# Designing a nanobody against a Porphyromonadaceae DNA-binding protein

The target is a Porphyromonadaceae DNA-binding protein of the methylated-DNA-[protein]-cysteine S-methyltransferase family.

Target sequence, possibly a single domain: MSEQEALTIVLGALDQLTPRRTDPPTLMELTLCLGYSESELDEAFTTLFACRADEALALFSQEALRLRPTELLSDYSTRLTLDSSYTGPVSYCFFPYHFGELLLATTPLGLCYSSFTLGDWQGAYAELRQLYPQATHDLKVEHEYLQQAIRYLKAPTTEALPPLHLIGTLFQRSVWMSMLLIPEGSHTSYQGLGETFGMPQAAHAVGSAVGANPLAPFIPCHRVLPKEHTIGHYHWGVARKAILLLPELLTPQA

Starting nanobody, numbered sequentially along its chain: EVQLVESGGGLVQPGGSLRLSCTTSTSLLNFLSTGWYRQAPGKQRELVASIFRLGVLDYADSMKGRFTISRDNARNTVFLEMNNLTTEDTAVYYCNAGRFTLRRGDQNYWGQGTQVTVSS

This is the structural model for those sequences.
Amino acid sequence: MSEQEALTIVLGALDQLTPRRTDPPTLMELTLCLGYSESELDEAFTTLFACRADEALALFSQEALRLRPTELLSDYSTRLTLDSSYTGPVSYCFFPYHFGELLLATTPLGLCYSSFTLGDWQGAYAELRQLYPQATHDLKVEHEYLQQAIRYLKAPTTEALPPLHLIGTLFQRSVWMSMLLIPEGSHTSYQGLGETFGMPQAAHAVGSAVGANPLAPFIPCHRVLPKEHTIGHYHWGVARKAILLLPELLTPQA
Amino acid sequence: EVQLVESGGGLVQPGGSLRLSCTTSTSLLNFLSTGWYRQAPGKQRELVASIFRLGVLDYADSMKGRFTISRDNARNTVFLEMNNLTTEDTAVYYCNAGRFTLRRGDQNYWGQGTQVTVSS
Repeated sequence: MSEQEALTIVLGALDQLTPRRTDPPTLMELTLCLGYSESELDEAFTTLFACRADEALALFSQEALRLRPTELLSDYSTRLTLDSSYTGPVSYCFFPYHFGELLLATTPLGLCYSSFTLGDWQGAYAELRQLYPQATHDLKVEHEYLQQAIRYLKAPTTEALPPLHLIGTLFQRSVWMSMLLIPEGSHTSYQGLGETFGMPQAAHAVGSAVGANPLAPFIPCHRVLPKEHTIGHYHWGVARKAILLLPELLTPQA
Repeated sequence: EVQLVESGGGLVQPGGSLRLSCTTSTSLLNFLSTGWYRQAPGKQRELVASIFRLGVLDYADSMKGRFTISRDNARNTVFLEMNNLTTEDTAVYYCNAGRFTLRRGDQNYWGQGTQVTVSS
């Protein structure tokens, strides 16, 4: 089975998590819903994650998610530049990330945009141009922060995050800074995220800012879960959230 | 009522140093950011440095290495240490604090300003 074929099957399977707020679908339910055999589902998950499909789905049960760590980091691992607006140079490229194609953009101060194209690169590009009409295509990917972003995506446990340039409202930037403190394999609730900057009562407003994350997956909004320990919502769909979480959940925690 | 009171401005020779202080009427923990802006005559107000509640420091490029922002949460005070001053640093320096509330969204509070004059 090719990696592309496996990705299609895995995304289809993980997209079924949304209807199941407490427990994932069974393997049988997936075969009936999607039309894949159990062996096709297992082959796809083995190809991408070296696990069986039922093992992967079980990691998204309410009990499994409840048992994950929730501690936050005390320091940032990269330089952050913070602005309310920006009109200077922007360079972009597309990257065929193995969990789905990304459109990446950077300023001279740091990575400023990253979004899944979802099979529609022209729509993603139109969004980028609405934010940064001055953006230019780095065809050879010569910008150091685009290169660093790509290295990070390939090896996030060993490569450093590039510098980030966070452009948004004061509240948005505060929420995005707080998400950067969520380590791999951990998660926090929307209320817990608000607590980091003194606003535990602002969970709804926090959720809006999480959804406006300009830098997925570099700002790990996929690690923000409802307090009920379910997968919840994601700007690029539940399947993309789950596929980003899955390798993090497969790693045992202390 | 949020109040910000600056102090520490004055006249200094080129190459000299000053320390600005901004005392807030409420805990610094009530703000998402606190910091310093400046405005020279005939120019627009520009960021000098800010410190975010989550610990991120943000300096304008021209201030890096010369200016240091810090805070004392117990005294509700934000500081700006200014070194190697030049005549181009002459401006009114304003304390700023940014806050978010559910009713009003993002809000900015400003001090009255303190004059810094660098001249030989």

Every structure and binding outcome here is computed, not measured.

## Variant 1

Q: Binder F52 in CDR2 rests against target L82, L170 and M177. D58, also in CDR2, grazes target L82, while Q107 in CDR3 has no lasting contact. What do F52->Y, D58->Q and Q107->E do?

A: Predicted affinity rises, and this variant becomes the baseline. Y52 keeps the hydrophobic contacts and adds a hydrogen bond to target R173. Q58 lies against target L82 and hydrogen-bonds to its backbone, while E107 stays unengaged. Binder V56 trades target Y76 for L73, and binder L57 gains a backbone hydrogen bond to target S77. The added hydroxyl and the longer amide side chain plausibly help, though no mutation is tested alone.

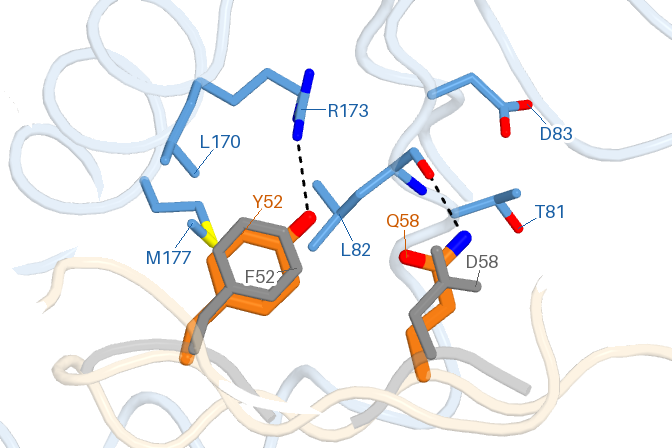
F52->Y and D58->Q near target L82, L170, R173 and M177, with old side chains gray, new ones orange and target residues blue. Here and below, any dashes link polar atoms that lie close in one sampled model; only those that persist from model to model count as bonds in the text.

## Variant 2

Q: Binder S33 in CDR1 brushes target L170. In CDR3, F100 contacts target F171, M199 and A205, and D106 hydrogen-bonds to the backbone of target L170 and F171. How does S33->R with F100->L and D106->E fare?

A: It is a much poorer predicted binder, with no reliable placement on the target. Losing the aromatic ring, lengthening the acid or putting a bulky charge beside a leucine could each contribute.

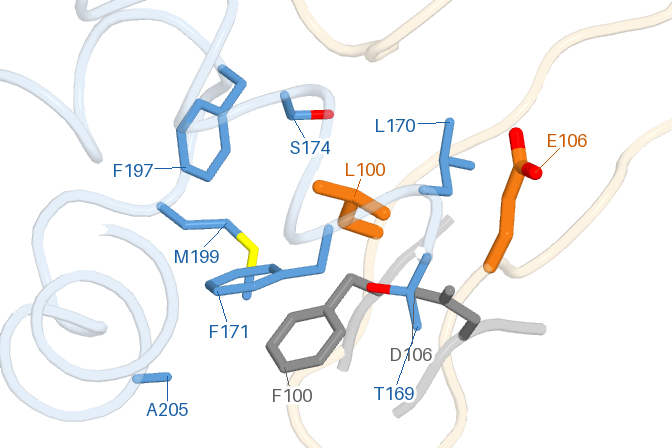
F100->L and D106->E with target L170, F171, M199 and A205.

## Variant 3

Q: In CDR2, binder L54 nestles against target L73, M177, S178 and T196, and G55 skims target S74 and S77. G98 in CDR3 skims target L170. What follows from L54->V, G55->T and G98->R?

A: Predicted affinity falls sharply, and the binding position is uncertain. Valine may be too short to replace leucine, and the glycine sites may lack room for the new side chains.

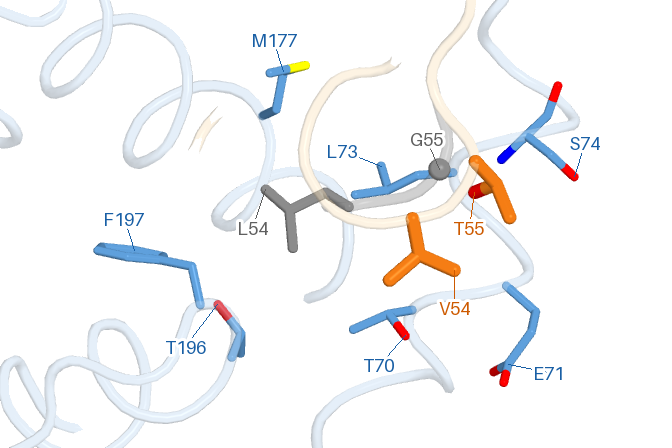
L54->V and G55->T laid onto the baseline pose, near target L73, S74, M177 and T196.

## Variant 4

Q: Binder L57 in CDR2 bonds to target S77 through its backbone, and G98 only grazes target L170. What is the effect of L57->T and G98->V?

A: The pair is expected to hurt. T57 keeps the hydrogen bond, V98 meets target L170, and binder R53 gains a bond to the backbone of target T196. However, binder Y52 loses target L170, and binder L54 loses target T196. The valine may disturb existing packing as it adds its own.

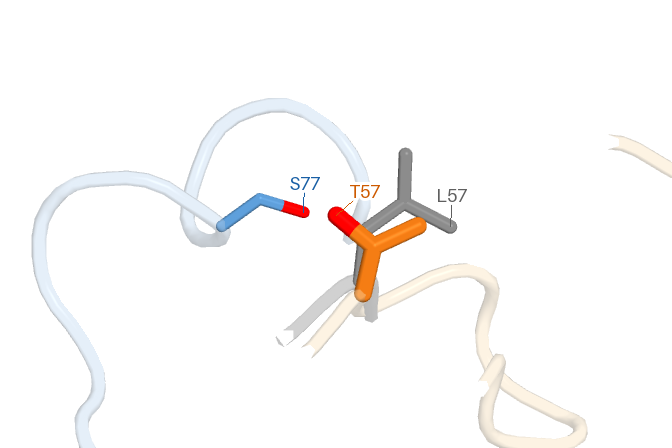
L57->T beside target S77.

## Variant 5

Q: Binder L32 in CDR1 lies against target L170, F171, S174 and F197. L54 sits by the target's M177 helix, and L57 bonds to target S77. What happens with L32->I, L54->F and L57->Y?

A: Predicted affinity falls steeply. I32 retains only target S174, F54 leaves target L73 and M177 for L181 and F197, and Y57 loses the S77 bond. All the replacements can pack hydrophobically, so shape probably matters as well as oiliness.

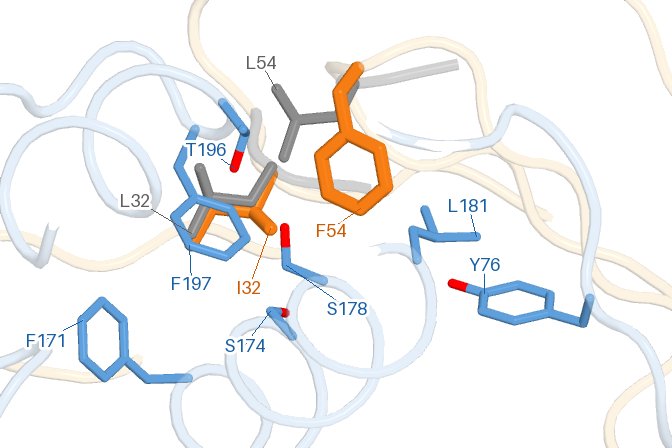
L54->F and L32->I near target F171, S174, L181 and F197, with the old binder laid onto the new pose.

## Variant 6

Q: Binder Y52 contacts target L82, L170 and M177 and hydrogen-bonds to target R173, while L57 bonds to target S77. How do Y52->L and L57->H compare with the baseline?

A: They give a poorer predicted binder. L52 keeps target L82 and M177 but loses L170 and R173, and H57 merely brushes target S77. Binder D106 also loses its bond to target L170. Leucine has no hydroxyl, and the weakened hydrogen bonding may explain the decline.

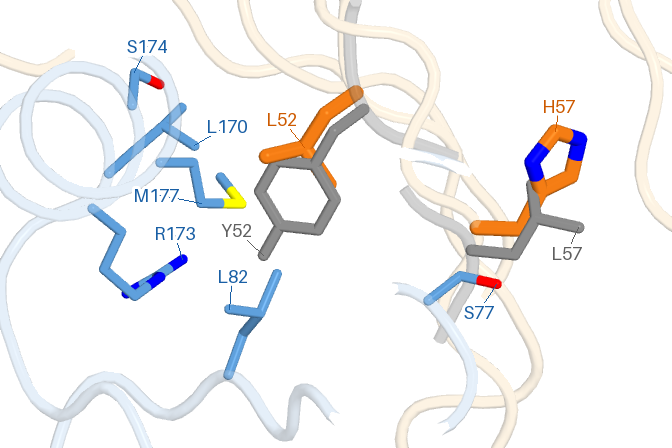
Y52->L and L57->H with target S77, L82, R173 and M177.

## Variant 7

Q: Binder L54 sits against target L73 and M177, F100 against target F171 and M199, and D106 bonds to the target backbone at L170 and F171. What do L54->F, F100->Y and D106->Y bring?

A: Together they are expected to hurt badly, and no dependable pose emerges. Every side chain grows, so crowding is plausible, and position 106 also gives up its carboxylate.

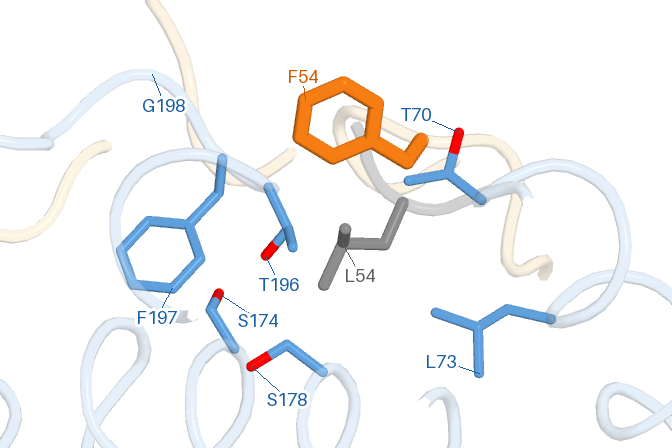
L54->F laid onto the baseline pose, near target L73, S178, T196 and F197.

## Variant 8

Q: Binder G55 lightly touches target S74 and S77. Q58 rests on target L82 and bonds to its backbone. What comes of G55->N and Q58->V?

A: Predicted affinity falls. N55 only skims target T70, E71 and S74. V58 still contacts target L82, but its side chain cannot hydrogen-bond to that strand, a likely part of the cost.

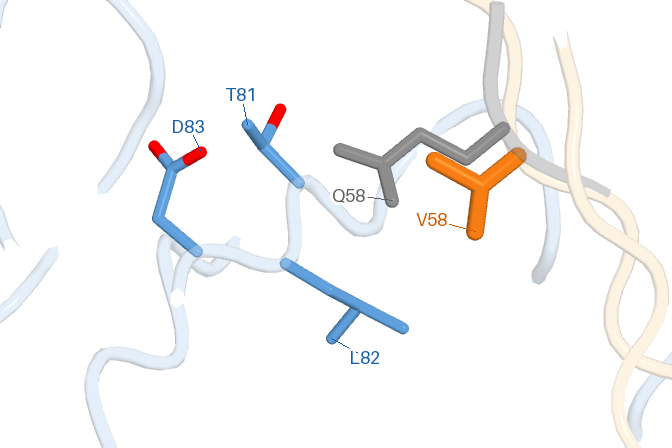
Q58->V beside target T81, L82 and D83.

## Variant 9

Q: Binder R53 in CDR2 leans on target F197 and bonds to its backbone. Y52 bonds to target R173, and D106 to the target backbone at L170 and F171. Where do Y52->F, R53->G and D106->E lead?

A: The variant is a far poorer predicted binder and cannot be placed with confidence. F52 lacks the hydroxyl, G53 has no side chain to cover target F197, and E106 may overreach. Their separate effects are unknown.

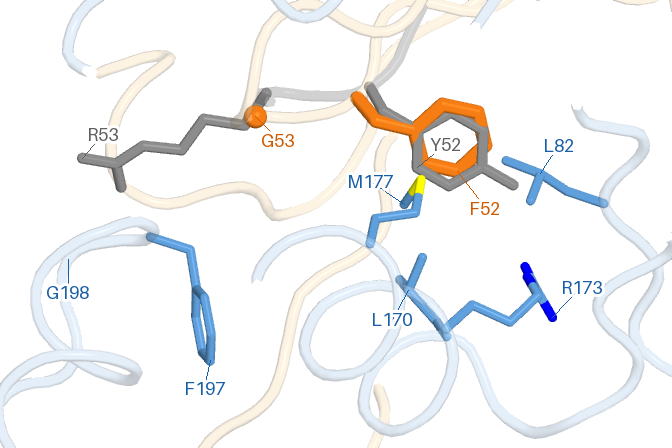
Y52->F and R53->G with target L82, R173, M177 and F197.

## Variant 10

Q: Binder L32 contacts target L170, F171, S174 and F197, G55 skims target S74 and S77, and F100 contacts target F171, M199 and A205. What do L32->E, G55->A and F100->L do?

A: Predicted affinity falls a long way, and the binder shifts. E32 hydrogen-bonds to target S174 but loses F171 and F197, while L100 leaves target M199 and A205 for L170 and F197. A55 makes no lasting contact. One new hydrogen bond probably cannot repay placing a charge on this oily patch.

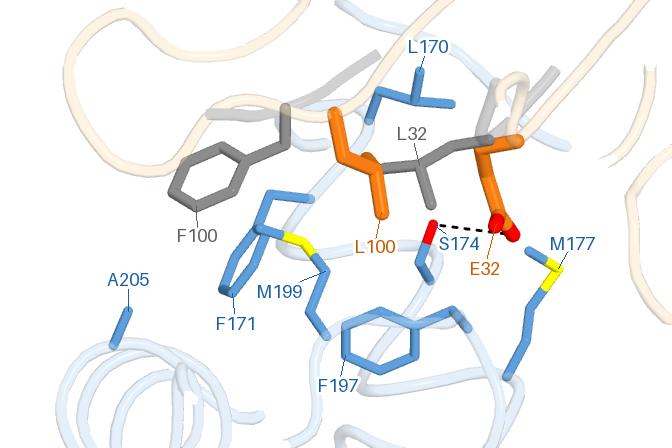
F100->L and L32->E near target L170, F171, S174 and F197.

## Variant 11

Q: Binder Y52 bonds to target R173, G98 grazes target L170, and L102 in CDR3 touches target A202. What about Y52->W, G98->D and L102->A?

A: This combination is expected to hurt greatly. W52 keeps the packing but touches target R173 without a hydrogen bond. D98 presses on target L170, A102 loses target A202, and binder D106 loses its bonds to the target backbone. An acid beside leucine and a trimmed side chain may both unsettle CDR3.

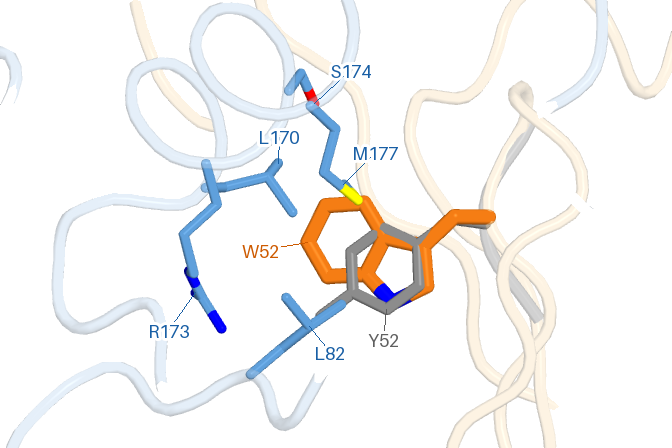
Y52->W among target L82, L170, R173 and M177.

## Variant 12

Q: Binder L54 contacts target L73, M177, S178 and T196, and D106 bonds to the target backbone at L170 and F171. How do L54->Y and D106->S turn out?

A: The result is a much poorer predicted binder, in a different pose. Y54 touches target S74, while S106 bonds to target E195 and the backbone of G192. Changing both residues apparently removes support for the original orientation.

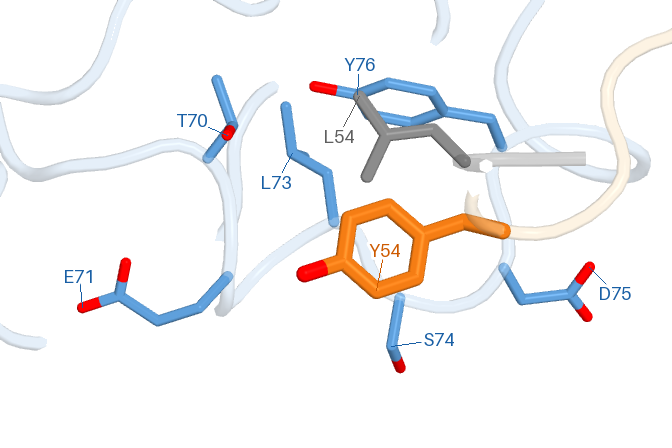
L54->Y near target L73, S74 and Y76, with the old binder laid onto the new pose.

## Variant 13

Q: Binder V56 in CDR2 sits against target L73, L80 and M177, and L32 against target L170, F171, S174 and F197. What is the effect of L32->M and V56->F?

A: Predicted affinity falls markedly. M32 loses target S174 and F197, and F56 loses target L73. The pose shifts, breaking hydrogen bonds to target S77 and L170. The larger ring may push the binder out of place.

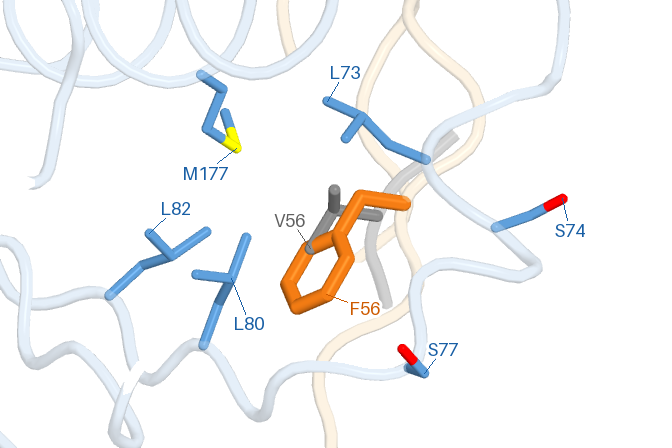
V56->F near target L73, S77, L80 and M177.

## Variant 14

Q: Binder S33 in CDR1 and R99 in CDR3 each just brush target L170. What happens with S33->V and R99->L?

A: They are expected to hurt severely, and the binder has no trustworthy position. Such faint original contacts do not explain the loss.

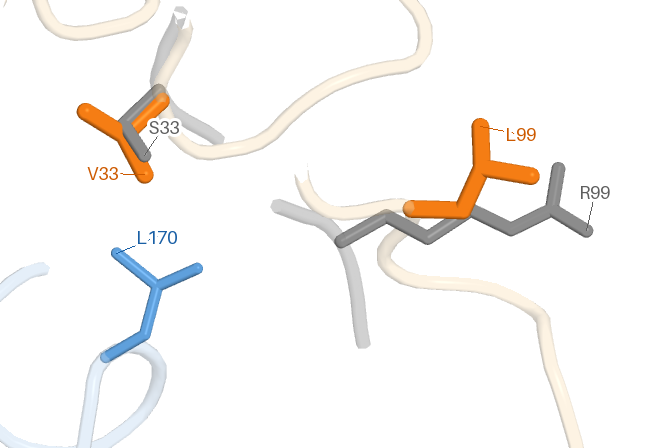
S33->V and R99->L laid onto the baseline pose, beside target L170.

## Variant 15

Q: Binder S33 grazes target L170, while R53 leans on target F197 and bonds to its backbone. How does S33->V with R53->L fare?

A: This is a better predicted binder, and it becomes the baseline. V33 settles against target L170, and L53 keeps the contact with target F197 without the hydrogen bond. Both now offer nonpolar side chains to nonpolar partners, which likely helps. Since S33->V also appears in variant 14, suspicion there falls on R99->L, perhaps through an effect on loop shape.

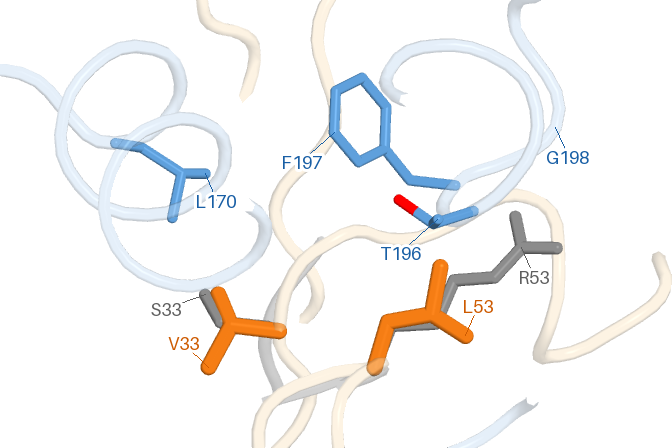
R53->L and S33->V with target L170, T196 and F197.

## Variant 16

Q: Binder L57 bonds to target S77 through its backbone, and R103 in CDR3 has no lasting target contact. What do L57->I and R103->E do?

A: Predicted affinity stays about level, so the baseline stands. I57 preserves the bond and E103 remains unengaged, probably why even a charge reversal matters little.

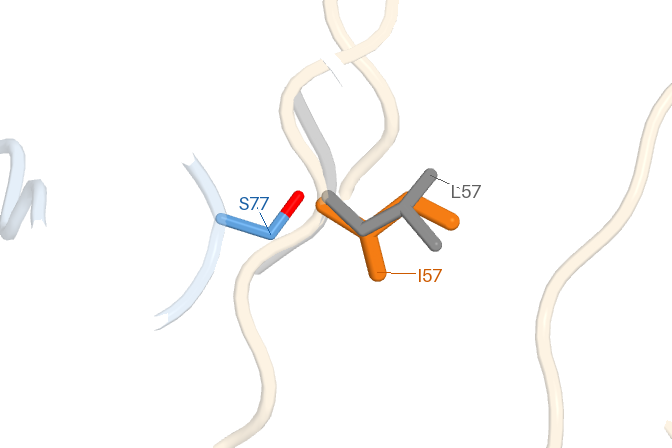
L57->I beside target S77.

## Variant 17

Q: Binder L57 has its backbone bond to target S77, and N108 in CDR3 does not consistently touch the target. What follows from L57->I and N108->E?

A: The pair is expected neither to help nor to hurt, and is not carried forward. The bond again survives, and E108 finds no steady partner, leaving the interface much as it was.

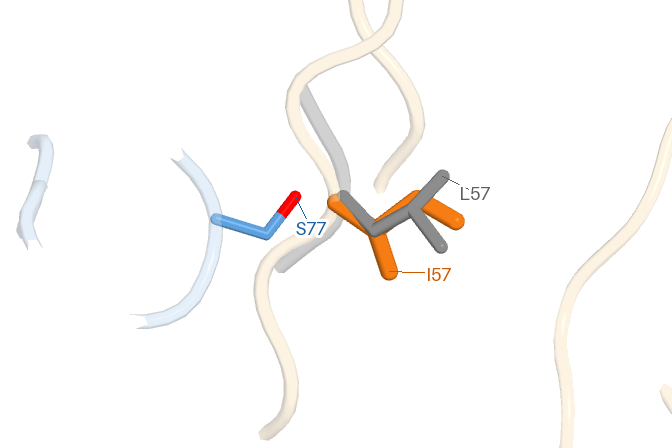
L57->I next to target S77.

## The best design

Variant 15 is the best overall and a far better predicted binder than the start, with a confidently modelled interface. It carries S33->V, F52->Y, R53->L, D58->Q and Q107->E.

Final sequence: EVQLVESGGGLVQPGGSLRLSCTTSTSLLNFLVTGWYRQAPGKQRELVASIYLLGVLQYADSMKGRFTISRDNARNTVFLEMNNLTTEDTAVYYCNAGRFTLRRGDENYWGQGTQVTVSS

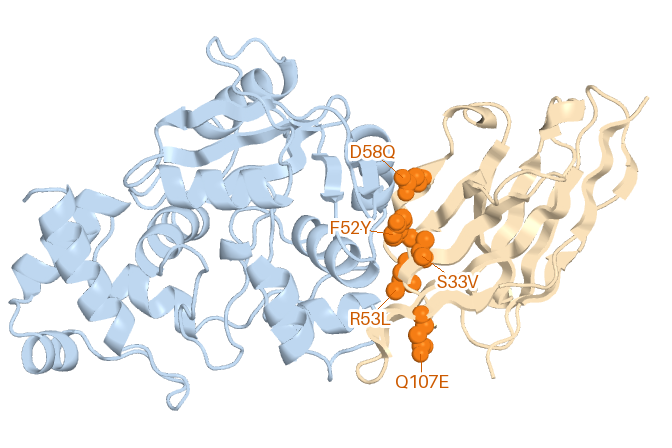
The whole final complex, with the target pale blue, the binder pale orange and side chains that differ from the start as orange spheres.

## What this target wants

The predictions favor well-fitted hydrophobic side chains over the target's L170 to L181 helix and its neighbors. Binder L32, V33 and L53 cover the patch around target L170, F171 and F197. Binder L54 and V56 meet target L73 and M177. In CDR3, aromatic F100 covers target F171, M199 and A205, and L102 reaches target A202.

They also favor precise hydrogen bonds around this packing: binder Y52 to target R173, binder Q58 to the backbone of target L82, and the short acid D106 to the backbone of target L170 and F171. Binder position 57 bonds to target S77 through its backbone and accepts leucine or isoleucine. Binder positions 103, 107 and 108 appear to tolerate glutamate.

The predictions argue against aromatic rings at binder positions 54 and 56, charges at 32, 33 or 98, and replacing G55, G98 or R99 just because they hardly touch the target. These mutations are all tested in combination, so each individual preference remains an inference.